Mutating a nanobody against a WGR domain-containing protein

The target is a WGR domain-containing protein from Anaerolineaceae, possibly just one domain of it: MHLPGERLCYNLSMLMIKFVPEQKMARFYEVHVQSTLLDSHAVVCTWGSIKNGYHRVRMIKTQSIDEAEKIAKRIIQKKTKKGYAEMGP

The starting nanobody, numbered sequentially like the target rather than by an antibody scheme, is: QVQLQESGGGLVQSGGSLRLSCAASRNILSFLLMGWYRQAPGNQRELVASIFRNGYEVYVDSVKGRFTISRDIAENTVYLQMNSLNPEDTAVYYCKGYEPTLSGSDTYWGKGTQVTVSS

Predicted starting complex, target first:
Amino acid sequence: MHLPGERLCYNLSMLMIKFVPEQKMARFYEVHVQSTLLDSHAVVCTWGSIKNGYHRVRMIKTQSIDEAEKIAKRIIQKKTKKGYAEMGP
Amino acid sequence: QVQLQESGGGLVQSGGSLRLSCAASRNILSFLLMGWYRQAPGNQRELVASIFRNGYEVYVDSVKGRFTISRDIAENTVYLQMNSLNPEDTAVYYCKGYEPTLSGSDTYWGKGTQVTVSS
Repeated sequence: MHLPGERLCYNLSMLMIKFVPEQKMARFYEVHVQSTLLDSHAVVCTWGSIKNGYHRVRMIKTQSIDEAEKIAKRIIQKKTKKGYAEMGP
Repeated sequence: QVQLQESGGGLVQSGGSLRLSCAASRNILSFLLMGWYRQAPGNQRELVASIFRNGYEVYVDSVKGRFTISRDIAENTVYLQMNSLNPEDTAVYYCKGYEPTLSGSDTYWGKGTQVTVSS
């Protein structure tokens, strides 16, 4: 029997941090793929300033987990090129 | 309904230590991040330390080396070990949990616990 939470453990997730030393700030960007038992799939992006406590979220609904993972990987690549560092497991 | 309950505050002399606890009413790994904030009278609430779901820790400069954020996942509890306390650390300390969801995002706050550091 597959436990409900195990699908989330197998989904792509990445926390990225960008340090802005001249502003003494750090920004985070987290991307994960989320699926439900009802075949709802999305890329969930959360970003913000670590110090200020403000966070924004965006969801990109997709038709499949494969599509969501492709989108998530593309977002990760773009953020890495912009100076975010992966803080993965 | 999510509840965050802080404990462990109190009166301590300068140079002393306290450990704050934040018990959550659900699995703390459901939050993208949890953290500790503090507010002294006349000031804005400010970040002290945060811990992301994947374990990455963030501290403000004024507490680095003195405070340690940690968690016990099995007990659904986040901690703040505060060492080498000084009077400037006097404040109400709040626990925060942040969870992005498919329907949006949710931020949860505890009611706070007073920490008072005497000289």

All structures and outcomes here are computed predictions, and none has been checked by experiment.

What happens with Leu32→Phe in the nanobody's CDR1 and Tyr98→Thr in CDR3? The variant ranks higher than the start and becomes the current lead. Leu32 lay against the target's Glu30 and Thr46, whereas Phe32 meets Phe28, Thr46 and His55. Thr98 only grazes His55, so the new ring may fill space that Tyr98 vacates on Thr46 and His55. The binder's Ser105 replaces Lys96 in hydrogen bonding to His55, and its Arg53 reaches the target's His32.

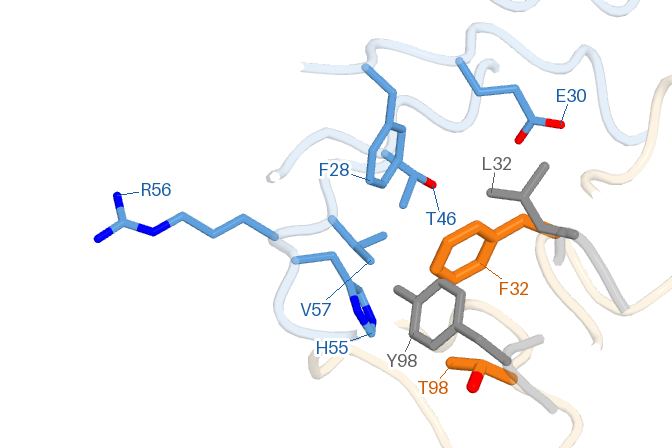
Leu32→Phe and Tyr98→Thr near the target's Phe28, Glu30, Thr46 and His55, with old side chains gray, new ones orange and target residues blue. Dashes in these pictures mark polar contacts in a single prediction; the description keeps to bonds found in a majority of the models.

How do Ser103→Gly and Gly104→Val fare in CDR3? The pair is computed to be unfavorable and is dropped. Ser103 had no lasting contact, and Gly103 only brushes the target's Val57 and Met59. Valine at 104 skims Val57 as glycine did, so the contacts leave the decline unexplained.

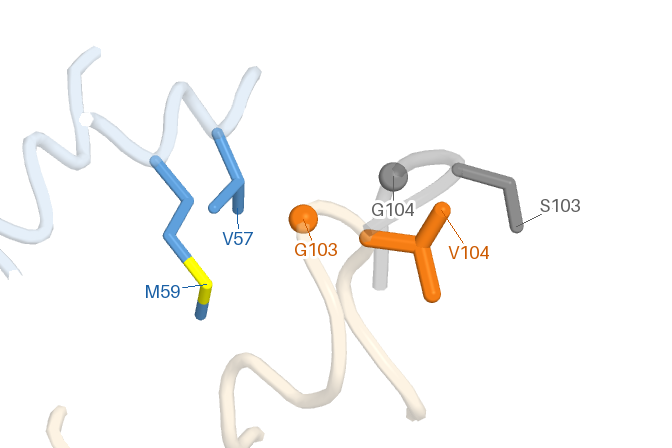
Ser103→Gly and Gly104→Val beside the target's Val57 and Met59.

What about Leu102→Met and Ser105→Lys, also in CDR3? This design ranks lower than the current lead. Methionine extends leucine's contact with the target's Met59 to Val57 and Arg58, but Lys105 gives up serine's hold on His55, which bonds to the binder's Asp106 instead. A long, charged side chain may be a poor substitute for that short hydroxyl.

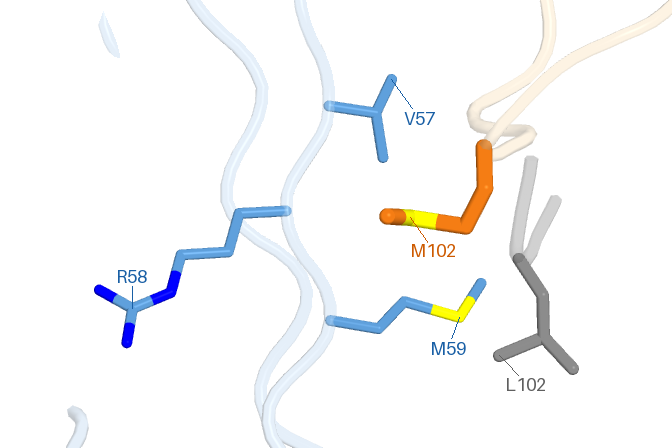
Leu102→Met with the target's Val57, Arg58 and Met59.

And Leu102→Tyr with Ser103→Gly? The result is superior by the score, and both mutations are carried forward. The contacts do not show why: tyrosine touches the target's Met59 more lightly than leucine did, and position 103 has no stable partner before or after. Glycine might ease the loop's bend, but either mutation could be responsible.

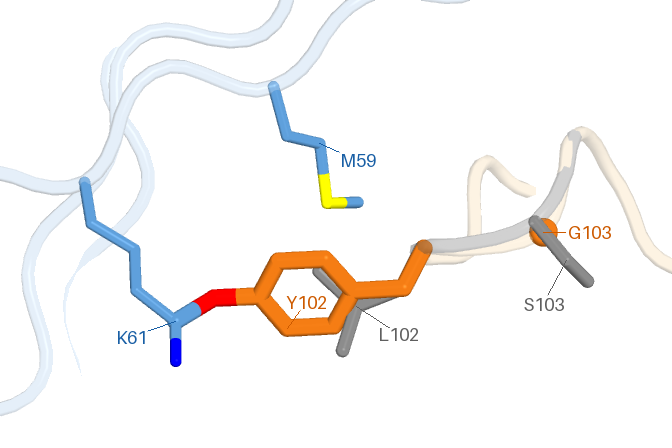
Leu102→Tyr and Ser103→Gly near the target's Met59 and Lys61.

Where does Gly104→Val with Thr107→Glu take CDR3? It is far less likely to bind, by the model. Position 104 still just skims the target's Val57, and neither residue at 107 settles against the target. The cost may lie within the loop, since glycine allows backbone angles that branched valine resists.

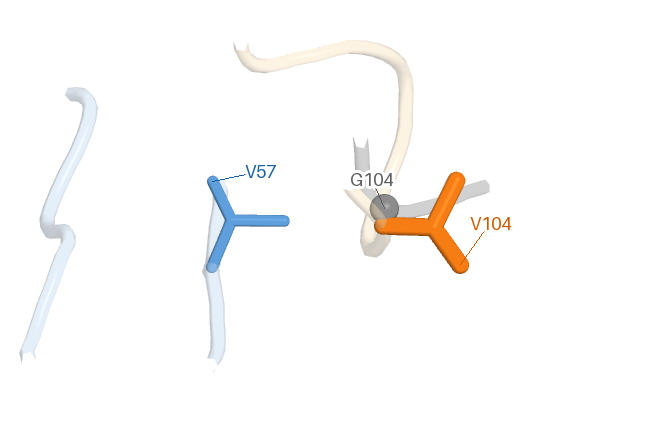
Gly104→Val next to the target's Val57.

What if Gly104→Val comes with Tyr56→Phe in CDR2? That variant also ranks far lower. Phe56 keeps tyrosine's hydrophobic partners on the target, Leu15, Ile17 and Met87, and Val104 again adds nothing at Val57. The recurring valine is a suspect, though the missing hydroxyl could matter too.

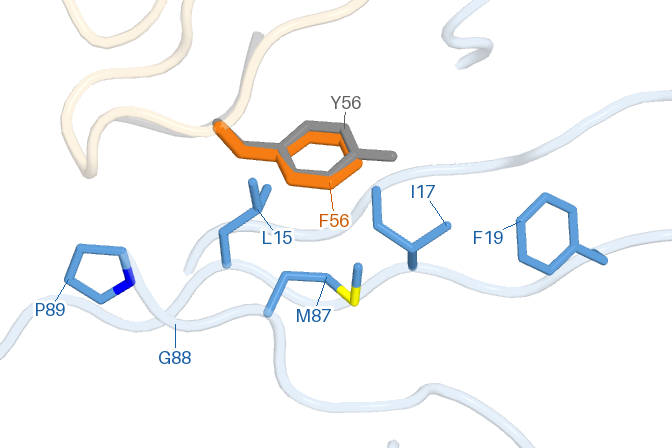
Tyr56→Phe among the target's Leu15, Ile17 and Met87.

What do Phe52→Trp and Gly55→Arg do in CDR2? They are computed to be strongly unfavorable. Tryptophan retains the target's Leu15 and Phe28, and arginine leans on Pro89, which glycine hardly reached. But the nanobody shifts, pulling its Asn54 off Leu15 and its Val58 off Ile50. The added bulk may prevent the loop from seating as before.

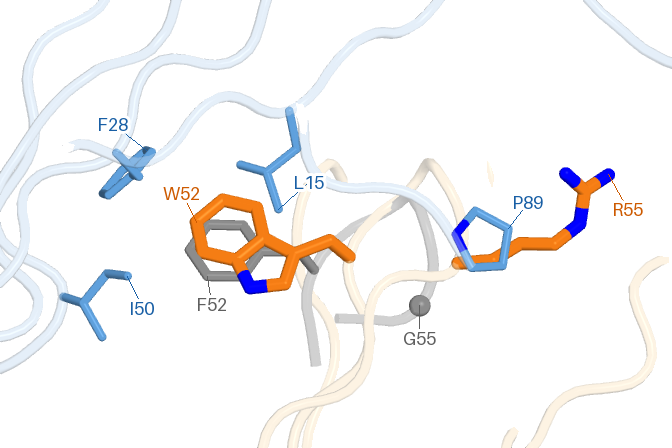
Phe52→Trp and Gly55→Arg with the target's Leu15, Phe28, Ile50 and Pro89.

How does CDR2 respond to Asn54→Tyr and Tyr56→Phe? The design is greatly inferior by the score, and its placement is too uncertain to read new contacts. In the current lead, Asn54 rests on the target's Leu15 and hydrogen bonds to the Met87 backbone, with Tyr56 covering the same patch. A large ring probably cannot mimic that compact amide.

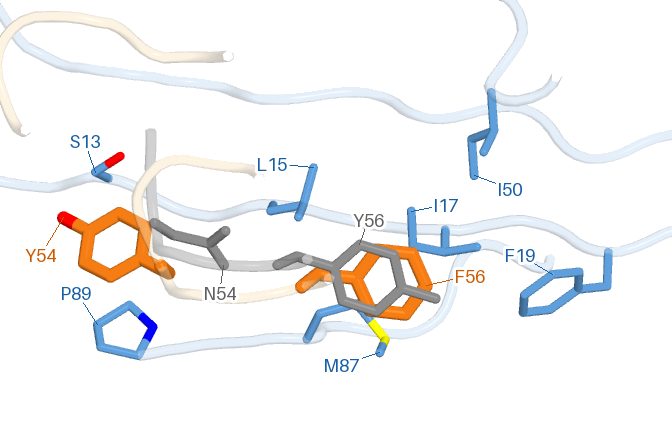
Asn54→Tyr and Tyr56→Phe near the target's Leu15, Ile17 and Met87.

What comes of Arg53→Lys in CDR2 with Tyr102→Leu in CDR3? The pair ranks far lower, with no reliable binding arrangement. Arg53 formed a salt bridge with the target's Glu30 and lay against His32, while Tyr102 grazed Met59. Lysine keeps the charge but lacks arginine's flat, hydrogen-bonding end, which may count here, although the leucine could share the blame.

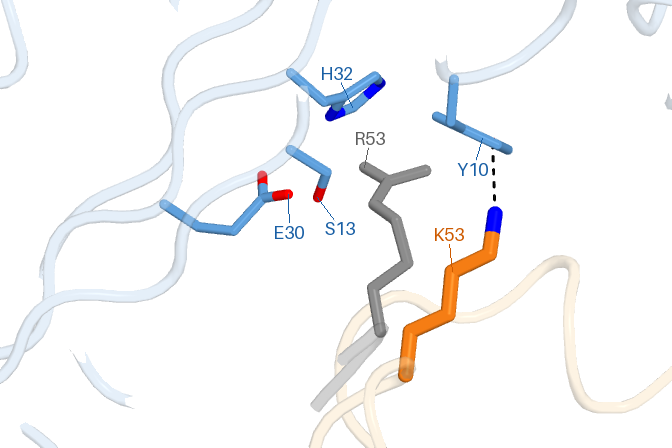
Arg53→Lys near the target's Glu30 and His32.

What about Phe52→Leu and Asn54→Ile in CDR2? By the model, binding becomes much less likely, and the nanobody finds no convincing position. The mutations remove the ring that lay on the target's Leu15 and Phe28 and the amide at the Met87 backbone. Hydrophobicity alone seems not to replace their shape and hydrogen bonding.

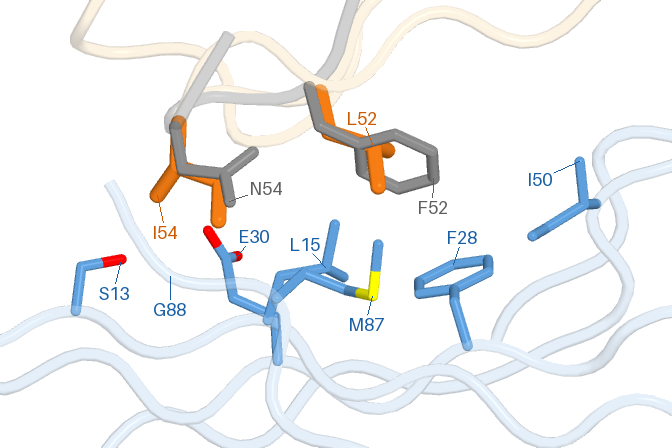
Phe52→Leu and Asn54→Ile by the target's Leu15, Phe28 and Met87.

How do Val58→Leu in CDR2 and Gly104→Ala in CDR3 compare? They are computed to be highly unfavorable, again without a trustworthy placement. The binder's Val58 sat against the target's Ile50, and Gly104 brushed its Val57. Each mutation adds just one carbon, hinting that at least one site tolerates little change.

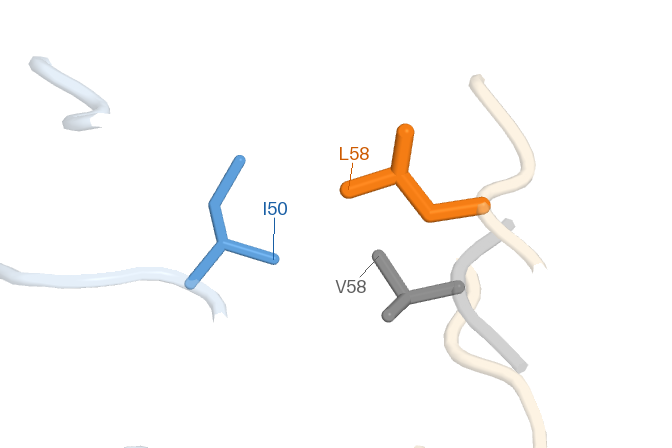
Val58→Leu beside the target's Ile50.

What happens when Tyr102→Leu accompanies Ser105→Arg in CDR3? The variant falls far below the current lead in rank. Leucine meets the target's Val57 and Met59 more fully than tyrosine did, but Arg105 loses serine's hydrogen bond and close fit to His55. As with lysine there, extra contact at 102 may not offset that loss.

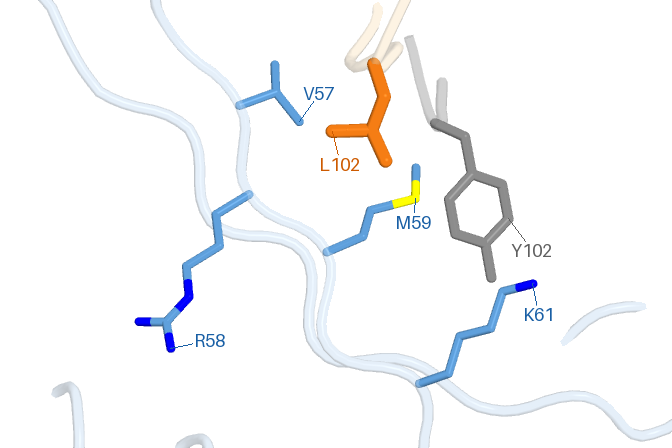
Tyr102→Leu with the target's Val57 and Met59.

And Thr101→Asn with Tyr102→Phe in the same loop? The design ranks about level, so the current lead stays. Asparagine skims the target's Val57 and Met59 as threonine did, while the ring at 102 trades a light touch on Met59 for packing against Lys61. The tyrosine hydroxyl looks dispensable, at least in this pairing.

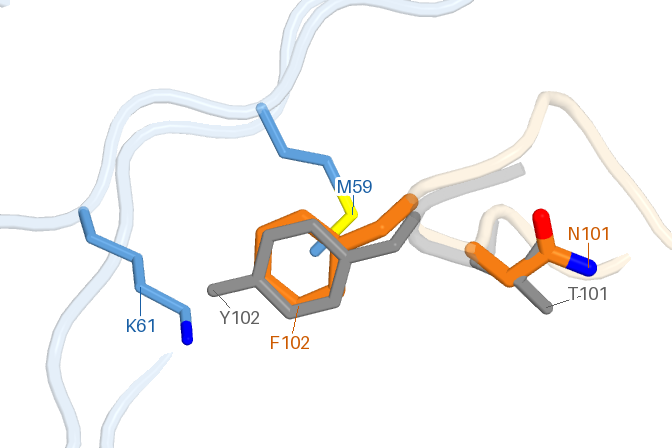
Thr101→Asn and Tyr102→Phe near the target's Met59 and Lys61.

Where do Phe52→Tyr in CDR2 and Gly104→Leu in CDR3 lead? The outcome is far inferior by the score. Tyr52 keeps the target's Leu15 and Phe28, and Leu104 hardly touches Val57, so the contacts reveal little. A hydroxyl may be unwelcome on that nonpolar patch, or CDR3 may need its glycine.

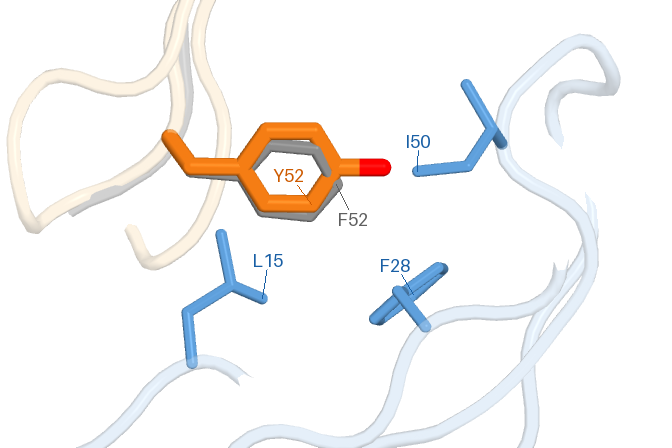
Phe52→Tyr with the target's Leu15, Phe28 and Ile50.

What follows from Gly55→Ile in CDR2 and Tyr102→Arg in CDR3? This nanobody is much less likely to bind, by the model, and cannot be placed with confidence. The old residues only brushed the target's Pro89 and Met59, respectively. Losing glycine might strain the CDR2 turn, or arginine might be repelled by the target's nearby Lys61.

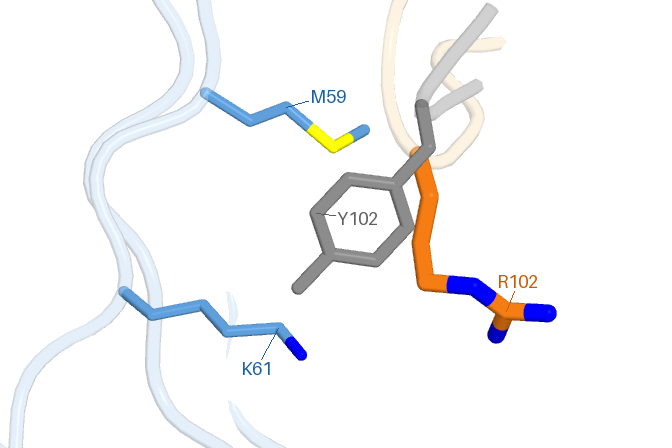
Tyr102→Arg near the target's Met59 and Lys61, with the variant laid onto the earlier design's pose.

How do Glu57→Thr in CDR2 and Thr98→Ile in CDR3 fare? The pair is computed to be favorable and becomes the current lead. Isoleucine rests firmly on the target's His55, which threonine only grazed, and that nonpolar cover plausibly helps. Neither residue at the binder's position 57 makes a lasting contact, though removing its charge could contribute.

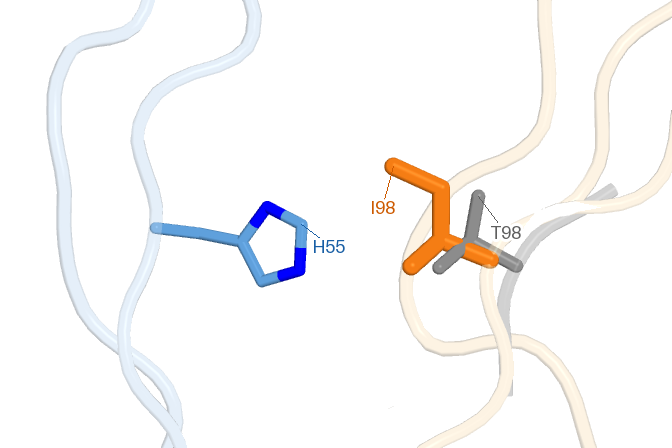
Thr98→Ile against the target's His55.

That design is the best overall, ranking far above the start with a confidently predicted interface. It carries Leu32→Phe, Glu57→Thr, Tyr98→Ile, Leu102→Tyr and Ser103→Gly: QVQLQESGGGLVQSGGSLRLSCAASRNILSFFLMGWYRQAPGNQRELVASIFRNGYTVYVDSVKGRFTISRDIAENTVYLQMNSLNPEDTAVYYCKGIEPTYGGSDTYWGKGTQVTVSS

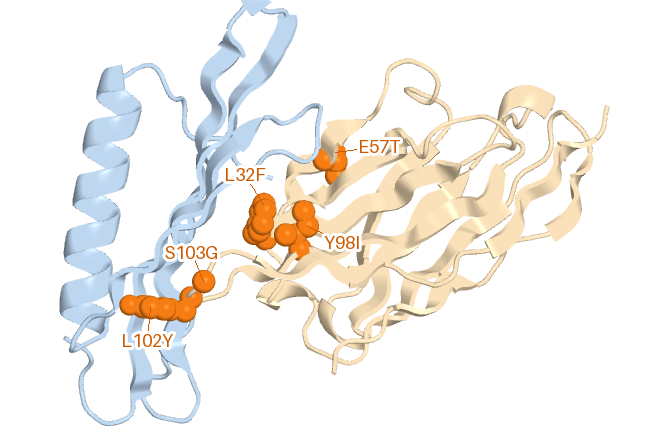
The final complex, with the target pale blue, the binder pale orange and side chains that differ from the start as orange spheres.

What does this target want from a binder? Mutations came in pairs, so individual preferences are inferences, but the predictions favor keeping CDR2's contact residues. The binder's aromatic Phe52 and Tyr56 and compact Val58 together cover the target's Leu15, Ile17, Phe28, Ile50 and Met87. Arg53 supplies a salt bridge to Glu30 and a hydrogen bond to the target's His32, while Asn54 offers a small amide to the Met87 backbone.

Around the target's His55, the predictions favor a ring at binder position 32, a branched nonpolar side chain at 98 and serine's hydroxyl at 105. Further along, the binder's Pro100 rests on the target's Val44, and an aromatic residue suits 102, near Met59 and Lys61. They argue against long positive side chains at 105, swapping Phe52 or Asn54, and replacing Gly55 or Gly104, since every variant with such a change ranks lower.